# Editing a nanobody against a DUF4247 domain-containing protein

The target is a DUF4247 domain-containing protein from Streptosporangiaceae.

Target sequence: MRRLAVCAALLTLVACGPSHEDLVLRSLPELERVARTIGPDASGKRTIAGIEFLDVYRFRDRVYFVTGEAVEGVDPFGYVWSPERPPAHEINGGAASTFEHLRGEWYSWSDFY

Starting nanobody, numbered sequentially rather than by an antibody scheme: QVQLQESGGGLVQAGGSLRLSCAASGSVNSIQAAGWYRQAPGKQRELVAHSLTGRFANYADSVKGRFTISRDNAKNTVYLQMNSLKPEDTAVYYCNADIYSSSSGYYDYWGQGTQVTVSS

This is the structural model for those sequences.
């Protein structure tokens, strides 16, 4: 039988490490500093504040910090810095992106079909 | 002013392959996002494939594993490689691209479409 090490309120484990999201939230000032340097043609894997990102790139007024993907190169997800306005769901002009507000100008993000 | 022109459509037998091209011309600094849509007679237009900056892609479930979106930024051209074609893939395929131009900013453009017909 599999071990049941889960982080749930009713079956609370004695110790759970900080979530990846917790680490990102603690590092937003450093992530924002880097985000401001990302131009329209800059992209690539980066390590920022000890966090590895598969890609950091700009799309319009937003900067994406890719943390994962469902299959190599497909259905990416991660975080978005969107300083000008909340990011919009773009079904009409693109993928079905889902954004969820985290703090300030930061959102979690995923592209699924 | 930017124009998108699709090419590479045509008639192909089931199991065959086609490669669609979408060339962007005019005041193009960079392609920010690109996608392929298709519309069969009597059906709503549906997203087939989409890619931001060309590094990652998303696909409709019906085409995953068979179709691949790609681009050549030096040629301002977006591609759709379509393998293992089925009669159900018969449709007009439209290219869509979000293009940045230093003179006009970001705009979303559509091509006129190219017919793909897959015979059984």

All structures and outcomes here are model predictions, and none has been checked by experiment.

## Y59V

What happens when the binder's Y59, in CDR2, becomes valine? The result is a predicted loss. The tyrosine packs against the target's V74, whereas the variant cannot be placed on the target with confidence. Valine is hydrophobic but much shorter, so it may not reach the surface that the ring covers. The starting design remains the best design so far.

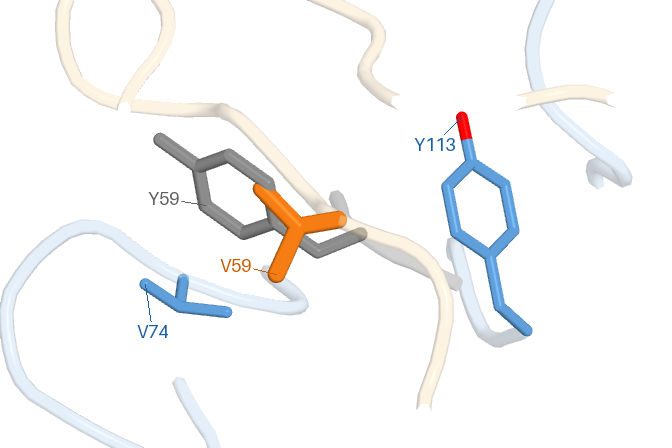
Y59V near the target's V74 and Y113, with the variant laid onto the earlier pose, the old side chain in gray, the new one in orange and target residues in blue. Here and below, any dashes link polar atoms that lie close in one sampled model; the text counts only contacts that most of the models share.

## Q32M

Can methionine stand in for the binder's Q32 in CDR1? This gives a predicted loss, and the edit is dropped. The glutamine lies against the target's F59, and with methionine there is no reliable pose to inspect. The two side chains are similar in length, which suggests that glutamine's polar amide offers something beyond packing.

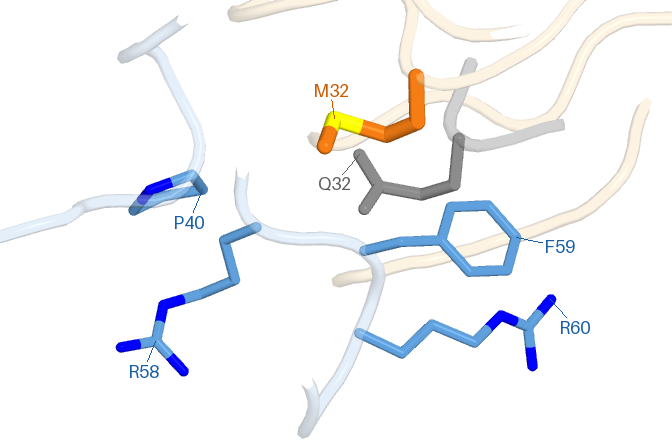
Q32M with the target's P40, R58, F59 and R60.

## A57S

How does adding a hydroxyl to the binder's A57 in CDR2 play out? It brings a predicted loss and an uncertain pose, so alanine stays. A57 forms backbone-to-backbone hydrogen bonds with the target's G73 and D75. Serine could in principle make the same bonds, but its hydroxyl may be awkward to accommodate where the chains run so close.

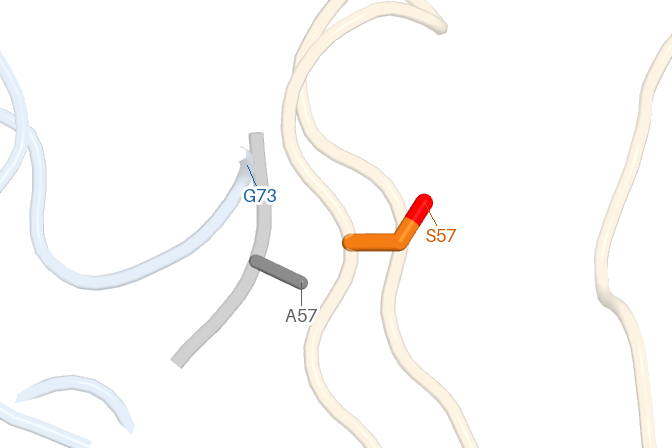
A57S beside the target's G73.

## F56N

What if the binder's F56, also in CDR2, becomes asparagine? The variant is a predicted loss and is set aside. The phenyl ring packs against a broad patch formed by the target's L54, D55, V66, E69, G73 and P76. No dependable pose emerges with asparagine, whose small polar side chain is probably a poor partner for the leucine, valine and proline there.

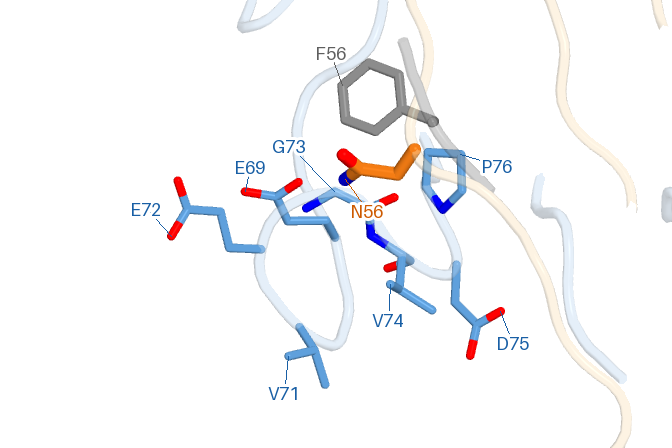
F56N, laid onto the earlier pose, with the target's E69 and the stretch from V71 to P76.

## Y59I

How does isoleucine fare in place of the binder's Y59? It too is a predicted loss, so tyrosine is retained. The original packing on the target's V74 gives way to a complex that cannot be modelled confidently. With both valine and isoleucine falling behind, hydrophobicity alone seems insufficient, and the ring's reach or flat shape may matter.

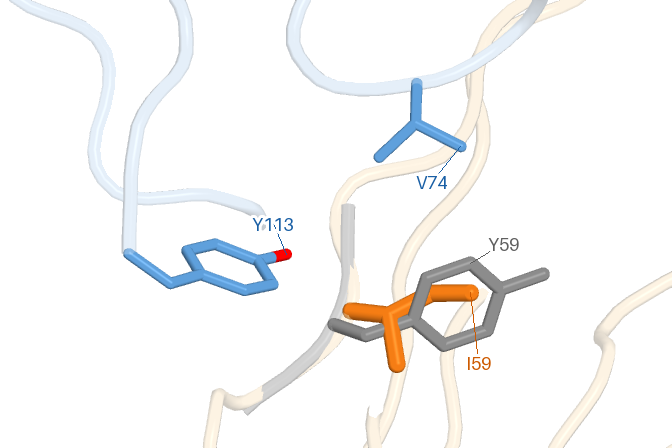
Y59I, laid onto the earlier pose, near the target's V74 and Y113.

## D98Y

What comes of swapping the binder's D98, in CDR3, for tyrosine? A predicted loss follows, and the edit is discarded. The aspartate packs on the target's F59 and forms a salt bridge with its R60. Tyrosine adds bulk and removes the charge that pairs with the arginine, a plausible cause, although the variant's pose is too uncertain to confirm it.

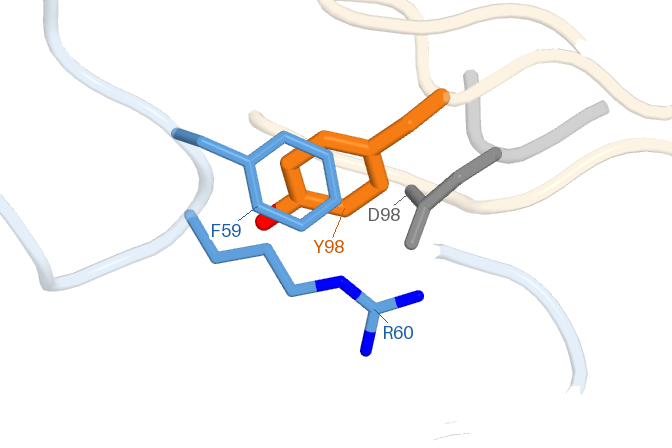
D98Y with the target's F59 and R60.

## T53D

How does an acid do at the binder's T53 in CDR2? The outcome is a predicted loss, leaving the starting design in place. Threonine packs on the target's Y57, while the aspartate variant has no trustworthy pose. A carboxylate may be costly to bury against an aromatic ring, particularly with the target's acidic D55 nearby.

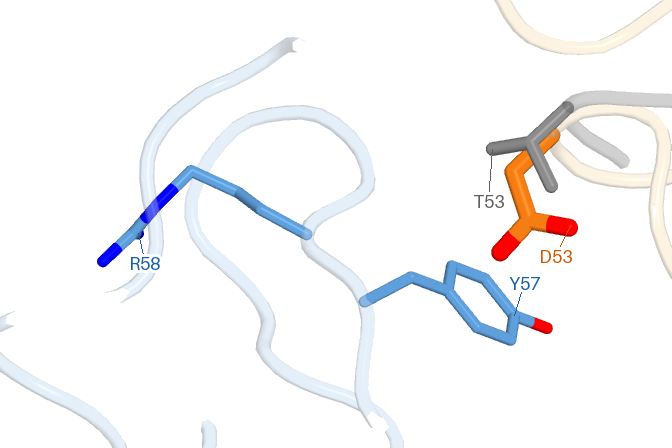
T53D, laid onto the earlier pose, with the target's Y57 and R58.

## H50Y and D98E

What happens when the binder takes H50Y in CDR2 together with D98E in CDR3? The pair is a predicted loss, with no convincing pose, and neither edit is kept. H50 only grazes the target's A95 and Y113, while D98 meets its F59 and R60. Tyrosine adds bulk, and glutamate holds the same charge farther out. Either could upset the fit, and this variant cannot separate them.

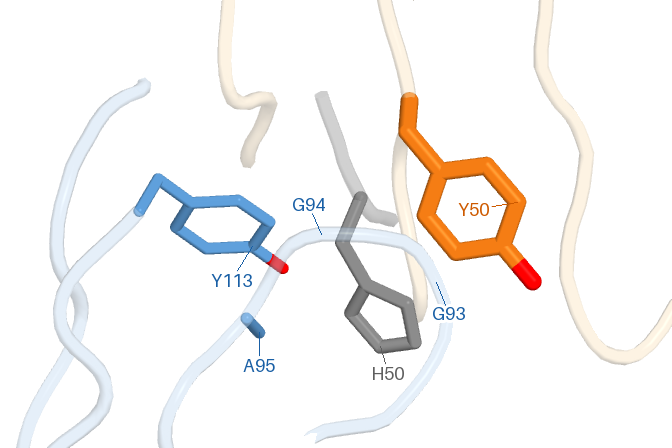
H50Y with the target's G93, G94, A95 and Y113.

## L52R and N58G

What do L52R and N58G, both in the binder's CDR2, do together? The prediction is essentially unchanged, and neither is carried forward.

Leucine packs on the target's Y57, F59 and Y64. Arginine keeps the latter two and adds a salt bridge to the target's D111. Meanwhile, N58 gives up hydrogen bonds to the target's D75 and D111 backbone, along with packing on D111 and Y113, leaving a glycine that just brushes D75 and Y113. The binder's R55 also stops packing on the target's D55. The new charge pair may offset what is removed.

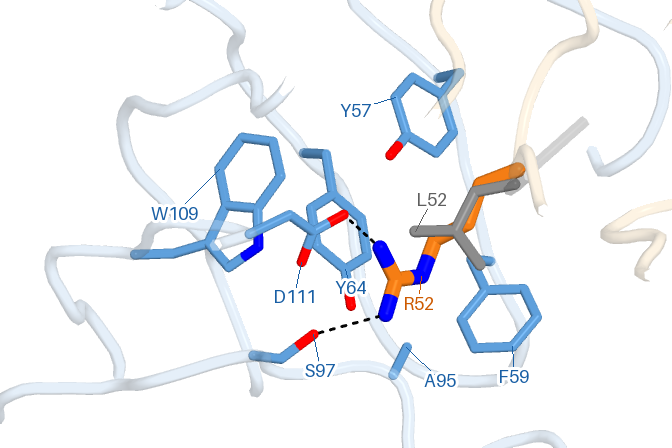
L52R among the target's Y57, F59, Y64 and D111.

## A33R

What does arginine do in place of the binder's A33 in CDR1? It delivers a predicted gain, making this the best design so far. Both side chains pack on the target's F59, but CDR2's contacts shift. The binder's L52 leaves the target's Y57 and F59 for P76, and the binder's T53 gains a hydrogen bond to the target's D55. The longer side chain may help by changing how the loops settle.

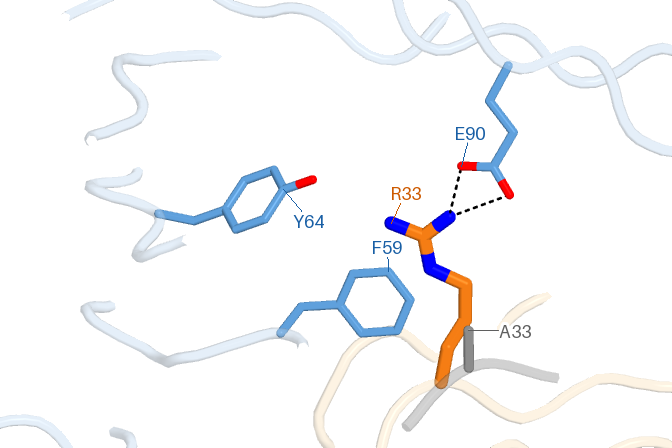
A33R with the target's F59, Y64 and E90.

## G54P

With R33 in place, what if the binder's G54 in CDR2 becomes proline? This is a predicted gain, and the edit joins the best design so far. Glycine has no consistent contact, and proline only skims the target's S43, but the binder's neighbouring R55 gains a salt bridge to the target's E69. Proline restricts the backbone, so the benefit plausibly comes from holding the loop in a useful shape.

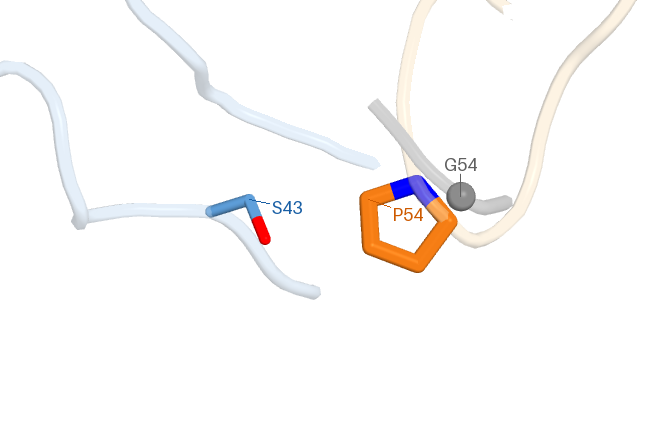
G54P beside the target's S43.

## L52Y

How does tyrosine compare with leucine at the binder's position 52? It produces a predicted loss, so leucine stays. Tyrosine preserves the packing on the target's P76 and adds both packing and a hydrogen bond with its D111. These contacts do not explain the result, a reminder that an extra hydrogen bond need not improve a design.

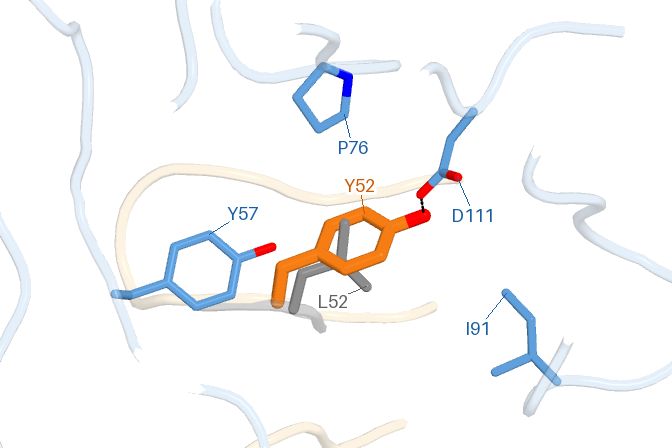
L52Y with the target's Y57, P76, I91 and D111.

## Y107D

Does replacing the binder's Y107 in CDR3 with aspartate make a difference? The prediction stays about level, and the edit is not adopted. Both residues make only glancing contact with the target's R60. An acid near an arginine looks attractive, but no salt bridge appears, suggesting that this position is too peripheral to exploit the charge.

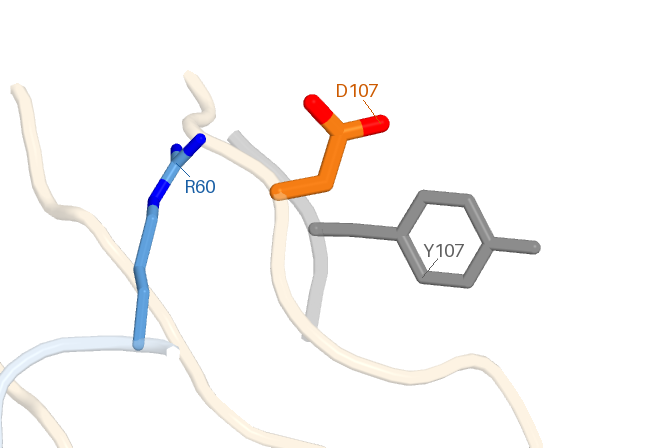
Y107D near the target's R60.

## F56Y

What does an added hydroxyl do to the binder's F56? It causes a large predicted loss, and phenylalanine is retained. The original ring sits against the target's L54, D55, V66, E69, G73 and P76, but the tyrosine variant has no confident placement. Together with asparagine's result, this suggests a site that tolerates polar groups poorly, and the hydroxyl may also lack room.

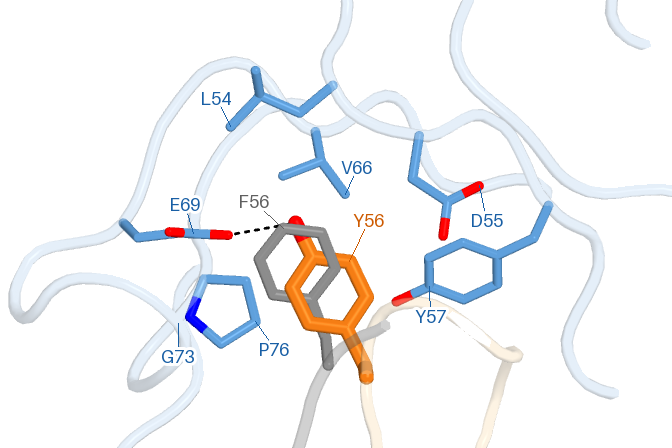
F56Y among the target's L54, D55, V66, E69, G73 and P76.

## S30A and T53S

How does the binder respond to S30A in CDR1 combined with T53S in CDR2? Together they yield a predicted gain, and both enter the best design so far.

At position 30, alanine gives up serine's hydrogen bond to the target's D41 but still packs on it and now also meets P40. At position 53, serine preserves threonine's hydrogen bond to the target's D55 and its packing on Y57. The binder's Q32 gains a hydrogen bond to the target's R58 backbone, and the binder's P54 settles against the target's S43. Smaller side chains may let the loops sit closer, though neither edit can be credited alone.

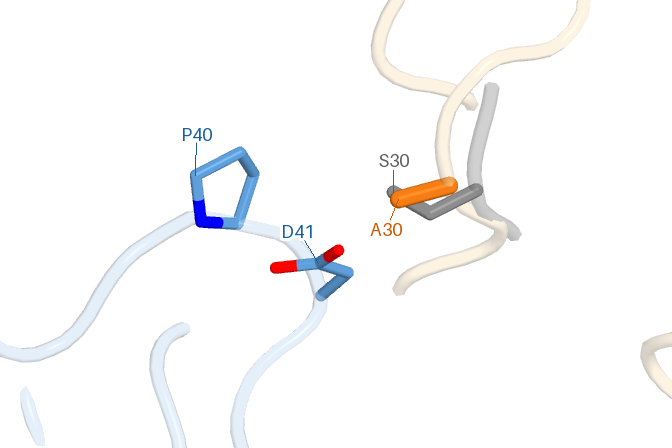
S30A with the target's P40 and D41.

## N58F

What if the binder's N58 becomes phenylalanine? There is little predicted change, and asparagine stays. A hydrogen bond to the target's D75 and packing on its D111 are exchanged for packing on V74 and Y113.

Elsewhere, the binder's R33 gains a hydrogen bond to the target's N92, and the binder's H50 engages the target's G93 and Y113. Against that, the binder's P54 and F56 lose packing on the target's S43 and L54 respectively, and its A57 loses the backbone bond to the target's D75. The trades appear to cancel.

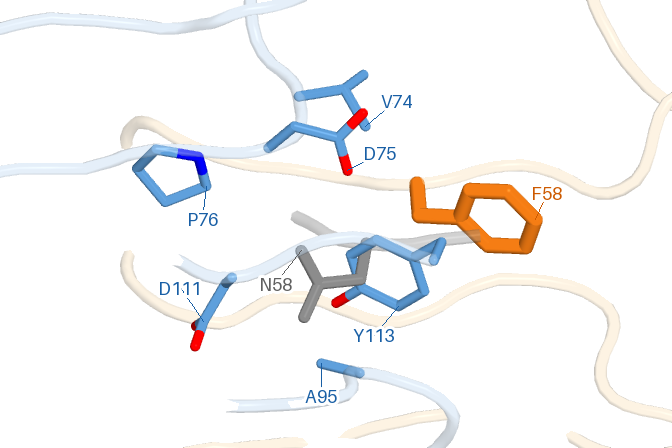
N58F with the target's V74, D75, D111 and Y113.

## F56M

How does methionine fare at the binder's position 56? It gives a predicted gain and becomes part of the best design so far. Methionine keeps the ring's packing on the target's L54, D55, V66, G73 and P76, dropping only E69.

The binder's L52 now packs on the target's D111, and its framework residue K64 hydrogen-bonds to the target's Y113 backbone. The binder's N58 trades its hydrogen bond with the target's D75 for packing. Unlike asparagine and tyrosine, methionine brings no strongly polar group, and its flexibility may let it fit more comfortably than phenylalanine.

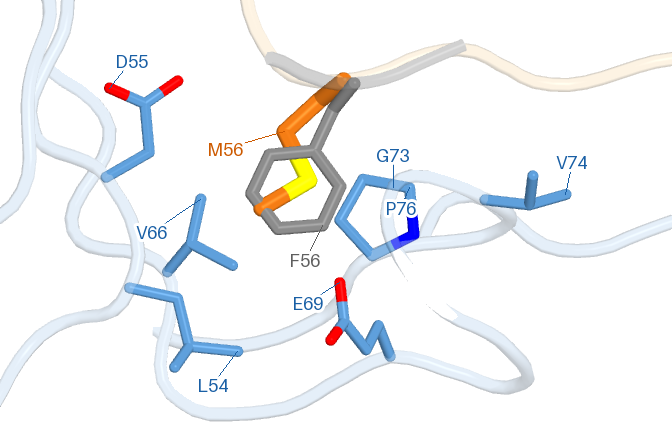
F56M among the target's L54, D55, V66, E69, G73 and P76.

## Q32V

What happens with valine at the binder's position 32? The answer is a large predicted loss, so glutamine stays. In the best design so far, Q32 hydrogen-bonds to the backbone of the target's P40, R58 and R60 while packing on F59. Valine keeps only the packing, and the binder's A30 also loses touch with the target's P40. Since methionine fell behind earlier too, the amide is probably what this site needs.

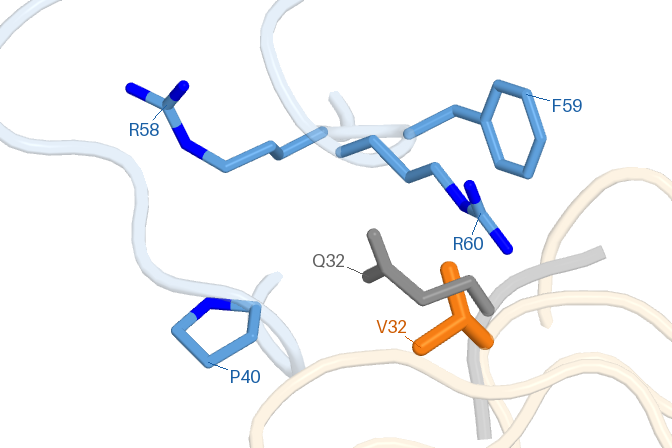
Q32V with the target's P40, R58, F59 and R60.

## N58F alongside M56

How does N58F behave now that the binder carries M56? This time it is a predicted loss, and it is not kept. Here asparagine packs on the target's D75 and Y113 and hydrogen-bonds to Y113. Phenylalanine packs on the target's G73, V74 and Y113 but cannot make that bond.

The binder's R33, Y37 and H50 gain contacts with the target's Y64, G93 and Y113 respectively, while its L47 and L52 lose packing on the target's N92 and D111. The same edit was neutral before, so its cost seems to depend on how the surrounding residues sit.

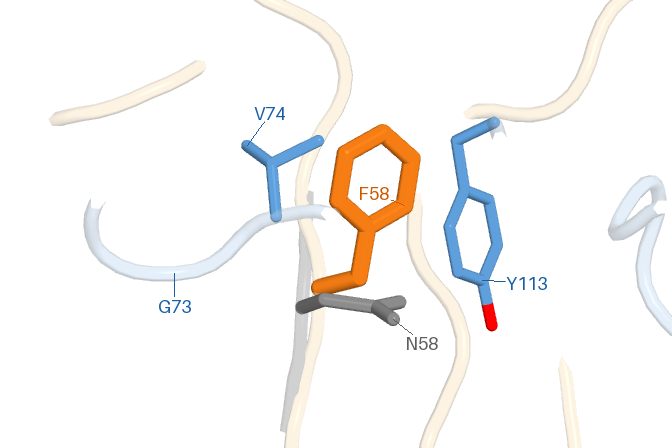
N58F with the target's G73, V74 and Y113, with the old binder laid onto the new pose.

## The resulting design

The best design overall carries S30A, A33R, T53S, G54P and F56M. It shows a large predicted gain over the start, and its interface is modelled with confidence.

Final sequence: QVQLQESGGGLVQAGGSLRLSCAASGSVNAIQRAGWYRQAPGKQRELVAHSLSPRMANYADSVKGRFTISRDNAKNTVYLQMNSLKPEDTAVYYCNADIYSSSSGYYDYWGQGTQVTVSS

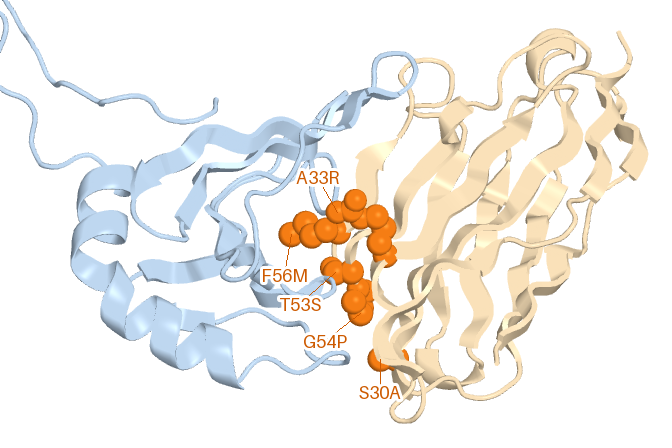
The whole final complex, with the target in pale blue, the binder in pale orange and side chains that differ from the start as orange spheres.

## What this target wants from a binder

The predictions favor an interface built around CDR2. The binder's position 56 wants a sizeable nonpolar side chain against the target's L54, V66 and P76, with methionine the best of those tried. Nearby, the favored binder has proline at 54, a small hydroxyl-bearing residue at 53 for the target's D55 and Y57, and leucine at 52. The binder's A57 pairs with the backbone of the target's G73 and D75, its N58 hydrogen-bonds to the target's Y113, and its Y59 covers the target's V74. From the framework, K64 forms a salt bridge with the target's D75.

CDR1 and CDR3 hold the region around the target's F59 and R60. Here the predictions favor glutamine at the binder's position 32 for backbone hydrogen bonds, and aspartate at 98 to pair with the target's R60. They also favor arginine at 33, which in the final model packs on the target's F59 and forms a salt bridge with its E90. Alanine at 30 fits against the target's P40 and D41, though it was only tried together with T53S.

On the binder, the predictions argue against polar groups at 56, hydrophobic replacements at 32, valine or isoleucine at 59, aspartate at 53, serine at 57, tyrosine at 52 or 98, and phenylalanine at 58 once M56 is present.